# Substitutions in a minibinder against the Clp protease proteolytic subunit

Target, ATP-dependent Clp protease proteolytic subunit: MSNKYWEFKNQTSTEADLYLYIEVASWGAGYAAHSAQSFKEELDDLGEINTLNIYINSPGGDVFEGNTIMNMLKRKKCTKNVYIDGLAASIASVIAMAGDRIIMPSNSMMMIHNAWTYAAGNSNEFRKLADDLDKVNASIRQTYLDKAGDKLDEETLITLMDNETWLTAQECYNYGLCDVVGEDKNIAAKFDLNLLNKYKNIPVDYVLNQVEVKNNKKEDVEKLENEKKAILWDLDLI

Starting minibinder: MYFETRQKVQNLSFRLMAIASSEELLERTYRKMIETVNKMAEVKLEKGEVKYEDIEDIIEDFKAFMREALK

All structures and binding outcomes here are computational predictions, and none has been measured.

## Trial 1: T5->I/N38->D

Neither T5, on the binder's first helix, nor N38, on its second, made steady contact with the target. With T5->I/N38->D, predicted binding was much stronger, and this design became the baseline.

The binder shifted, and D38 hydrogen-bonded to target T168. Binder Q10 traded its backbone partner from target N197 to W166, while binder R6 bonded to the W166 backbone and formed a salt bridge with target E171. I5 found no steady partner. The new polar network probably helped, although neither substitution can be credited alone.

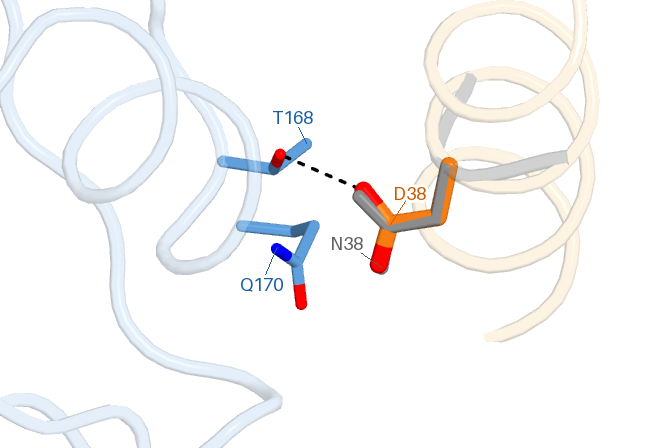
N38->D near target T168 and Q170, with the old binder laid onto the new pose, the old side chain gray, the new one orange and target residues blue. Each close-up shows one of several predicted models, with close polar atoms joined by dashes; the description keeps to bonds found in a majority of the models.

## Trial 2: R31->L/A41->V

On helix 2, R31 formed a salt bridge with target D184 and a hydrogen bond with N186, while A41 grazed target E171 and N174. The substituted design ranked far lower.

V41 settled against target E171, but L31 only brushed target N107, and binder M33 and V37 lost contacts. Leucine cannot replace arginine's polar bonds, which likely outweighed the added packing.

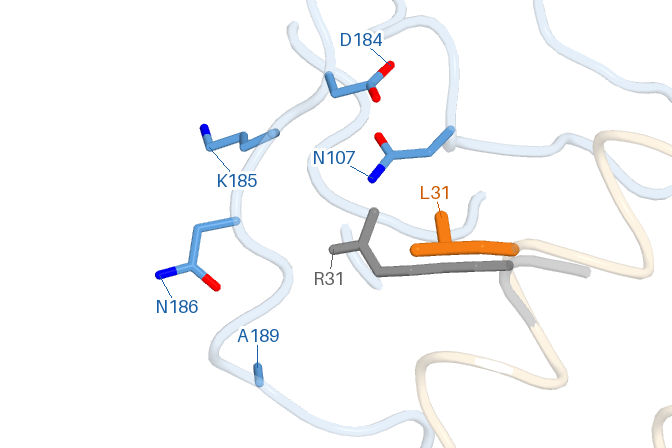
R31->L with target N107, D184 and N186.

## Trial 3: E27->R/K63->R

E27 on helix 2 lightly touched target N186. K63 on helix 3 lay against target L235 and I238, hydrogen-bonding to the latter's backbone. The predicted effect of placing arginine at both positions was negative.

R63 kept those contacts and added a bond to the L235 backbone. However, R27 had no steady partner, and binder Y30 left target F191. These losses may have outweighed the extra bond.

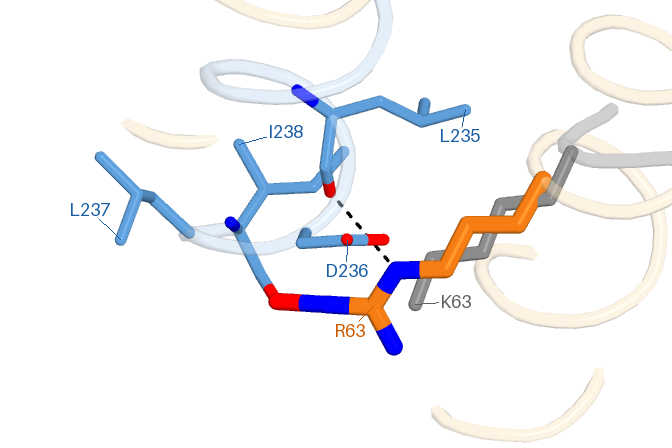
K63->R beside target L235 through I238.

## Trial 4: Y30->L/I34->H

Y30 on helix 2 rested against target N107, M109 and F191 and bonded to the N107 backbone. One turn along, I34 touched target N107 and T168. With Y30->L/I34->H, the modelled interface deteriorated.

H34 retained its neighbors and added target M109, whereas L30 lost steady contact altogether. Leucine probably lacked the reach and flat face of an aromatic ring.

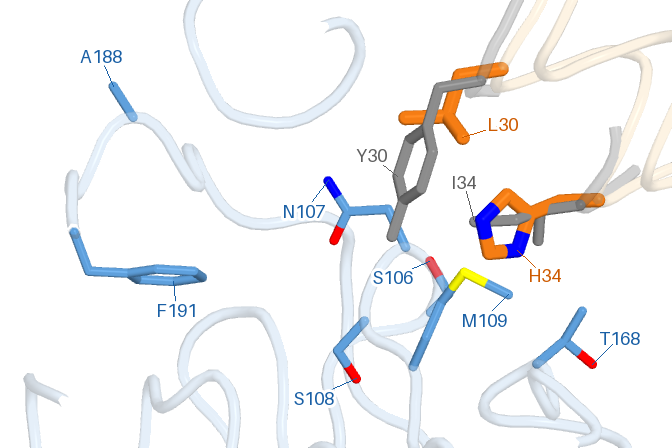
Y30->L and I34->H among target N107, M109, T168 and F191.

## Trial 5: Q10->K/E27->N

Binder Q10 lay against target W166 and hydrogen-bonded to its backbone, while E27 skimmed target N186. The calculation strongly disfavored Q10->K/E27->N.

K10 still touched W166 but made no backbone bond, and N27 only grazed target I187 and A189. Glutamine's amide both donates and accepts hydrogen bonds, so it may suit this strand better than lysine, which only donates.

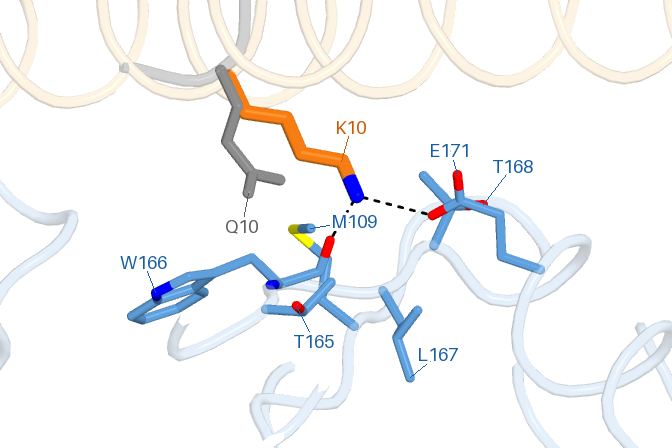
Q10->K beside target W166 and its neighbors.

## Trial 6: R15->Y/I59->T

R15 on helix 1 lay across target I231, forming salt bridges with E227 and D234 on the same target helix. I59 on helix 3 touched target I238. Predicted binding became much weaker after R15->Y/I59->T.

Y15 contacted target P203 and I231, and T59 stayed on I238. The salt bridges vanished, a likely cost of putting a neutral ring between acidic side chains.

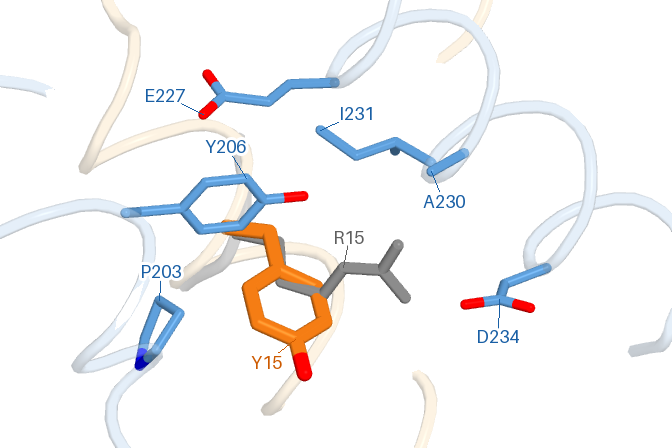
R15->Y with target P203, E227, I231 and D234.

## Trial 7: A20->V/D38->E

A20, in a binder loop, brushed target Q210, and D38 hydrogen-bonded to target T168. Enlarging both side chains had a strongly negative predicted effect.

V20 made no steady contact. E38 kept the hydrogen bond, but neighboring binder V37 came away from target T168 and E171. The longer acid may have disturbed local packing, and new contacts along helix 1 did not compensate.

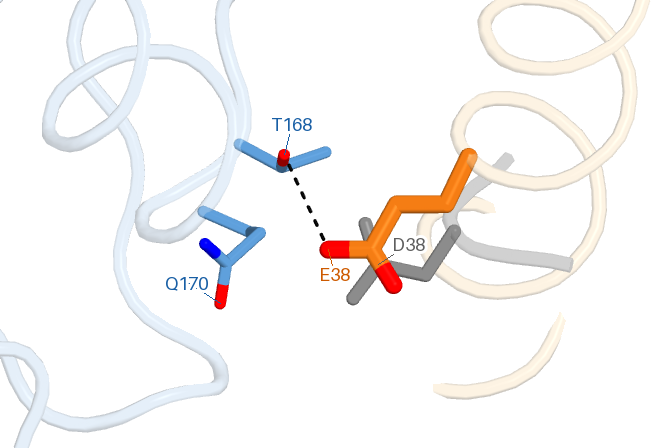
D38->E beside target T168 and Q170.

## Trial 8: R15->G/L26->Y

Binder R15 bridged target E227 and D234, while L26 on helix 2 just reached target L193. R15->G/L26->Y ranked lower than the baseline.

G15 retained only a faint contact with target I231, while Y26 sat more fully against L193. Glycine removes the charge and tends to destabilize helices, although the added packing may have softened the loss.

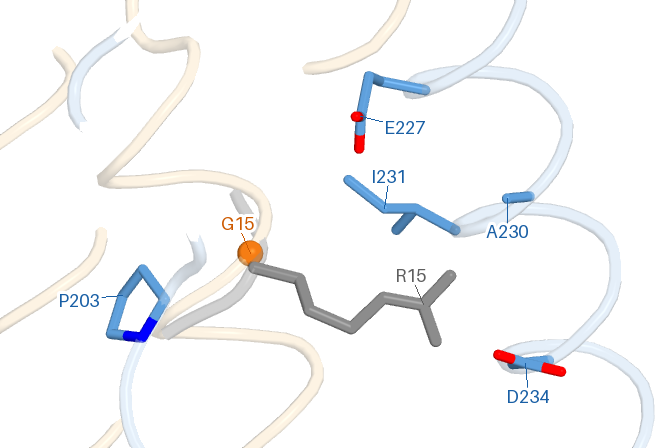
R15->G facing target E227, I231 and D234.

## Trial 9: I19->L/D38->E

I19, at the end of helix 1, nestled among target L224, E227, K228 and I231, and D38 bonded to target T168. The modelled interface deteriorated sharply with I19->L/D38->E.

L19 lost the hydrophobic partners L224 and I231, suggesting that isoleucine's branching fitted better. E38 again kept its hydrogen bond while binder V37 lost target E171, so either substitution could have contributed.

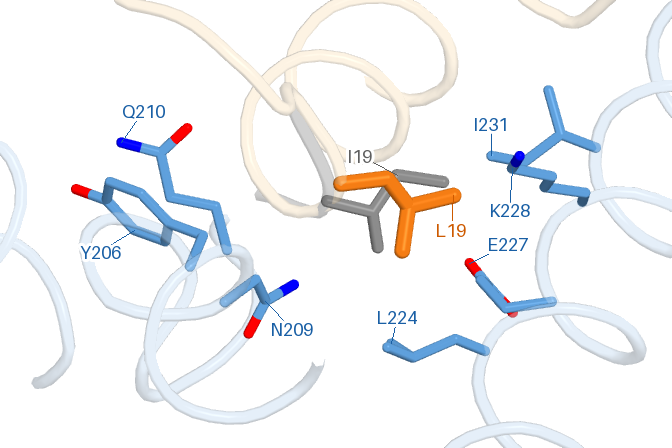
I19->L among target L224, E227, K228 and I231.

## Trial 10: N11->D/S22->T

N11 on helix 1 grazed target N201, and binder loop residue S22 had no steady partner. N11->D/S22->T left predicted binding about the same, and the baseline was retained.

D11 and T22 remained just as peripheral, which probably explains the tolerance. Binder I19 lost target K228, suggesting that this contact mattered little by itself.

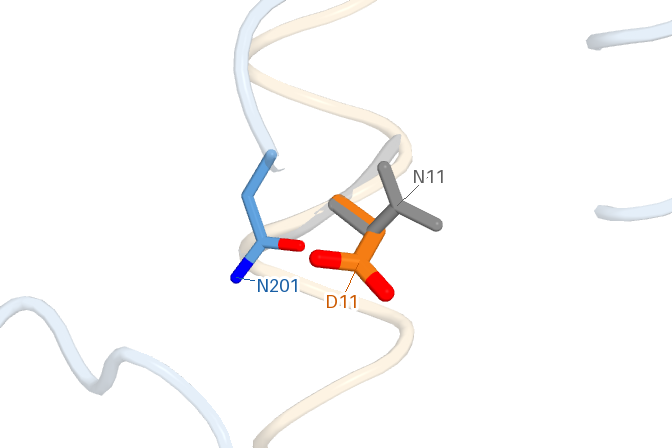
N11->D next to target N201.

## Trial 11: R15->N/L70->W

Binder R15 paired with target E227 and D234, and L70 on helix 3 sat against target K228, I231 and L232. R15->N/L70->W was heavily disfavored by the calculation.

The binder adopted a different pose. N15 hydrogen-bonded to target N194, while W70 lost I231 and made a backbone hydrogen bond with K228. The missing salt bridges, the bulky indole or both may have unsettled the earlier arrangement.

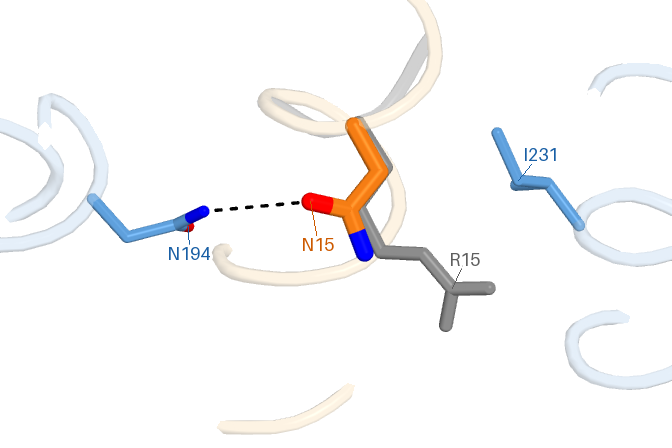
R15->N near target N194 and I231, with the old binder laid onto the new pose.

## Trial 12: Y30->F/E60->K

Binder Y30 touched target N107, M109 and F191 and bonded to the N107 backbone, whereas E60 on helix 3 had no steady target contact. The modelled interface improved with Y30->F/E60->K, and both substitutions entered the baseline.

F30 gave up N107 but kept M109 and F191. Binder N11, M17 and F62 gained contacts with target N201, F191 and I238, respectively. Given the leucine result, the ring appeared more useful here than the hydroxyl. K60 also lacked a steady partner, but its reversed charge could have contributed.

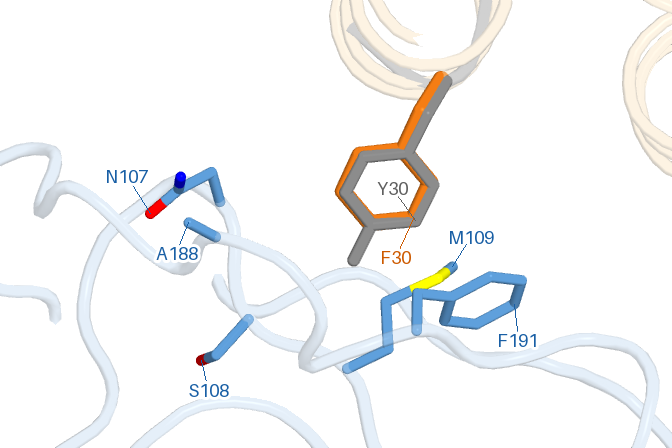
Y30->F with target N107, M109 and F191.

## Trial 13: Q10->W/D38->N

Binder Q10 hydrogen-bonded to the backbone of target W166, and D38 to target T168. Against the new baseline, Q10->W/D38->N ranked far lower.

W10 touched target M109 and W166 but bonded to the N201 backbone instead. Binder Q7 lost its bond to target N163, and binder F14 left W166, suggesting that the large ring disrupted its neighbors. N38 still bonded to T168, though removing the charge may also have mattered.

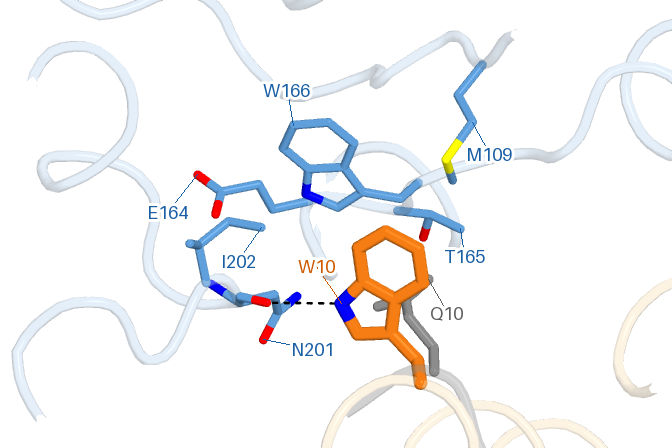
Q10->W among target M109, W166 and N201.

## Trial 14: R15->N/Y52->F

Binder R15 held its salt bridges to target E227 and D234, and Y52 on helix 3 leaned on target I238. The predicted effect of R15->N/Y52->F was strongly negative.

N15 touched target I231 without bridging either acid, and F52 made no steady contact. A short, neutral side chain at position 15 was a plausible cause, although the lost I238 contact could share responsibility.

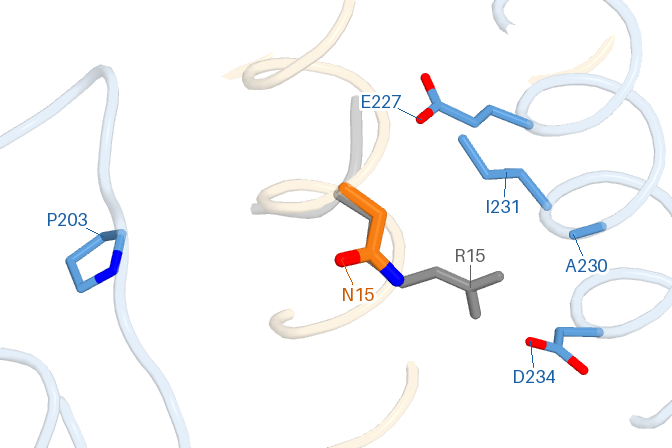
R15->N facing target E227, I231 and D234.

## Trial 15: R6->Q/L70->E

Binder R6 bonded to the target's W166 backbone and paired with E171, while L70 contacted target K228, I231 and L232. Predicted binding was far weaker with R6->Q/L70->E.

The calculation could not place the binder reliably, so no new contacts could explain the result. On general grounds, removing a salt bridge and putting an acid beside hydrophobic residues could both be costly.

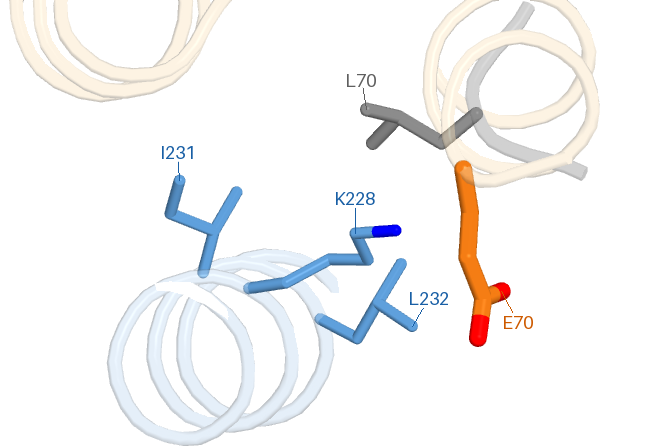
L70->E with target K228, I231 and L232.

## The resulting design: T5->I/Y30->F/N38->D/E60->K

The best design came from trial 12 and included the substitutions from trial 1. It ranked far higher than the start, with a confidently predicted interface.

Final sequence: MYFEIRQKVQNLSFRLMAIASSEELLERTFRKMIETVDKMAEVKLEKGEVKYEDIEDIIKDFKAFMREALK

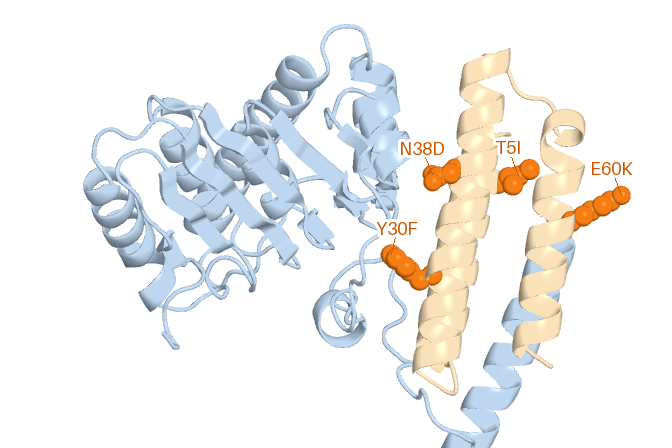
The final complex, with the target pale blue, the binder pale orange and side chains that differ from the start as orange spheres.

## What the predictions favor

Along the target strand around W166 and T168, the predictions favored precisely sized polar side chains: binder R6, Q10 and D38, with R6 also reaching target E171. Glutamate and asparagine at position 38 could bond to T168 too, so that bond alone did not explain the apparent preference for aspartate.

Acidic target patches suited arginine, with binder R15 facing E227 and D234 and binder R31 facing D184. Hydrophobic patches suited an aromatic binder F30 against target M109 and F191, and aliphatic binder I19 and L70 along the target helix bearing L224 and L232. Binder L12, F62 and M66 covered target L235 but were never varied.

The calculations argued against removing those arginines, replacing Q10, lengthening D38, losing the ring at position 30, or reshaping I19 and L70. Because substitutions came in pairs, each single-position preference remains an inference.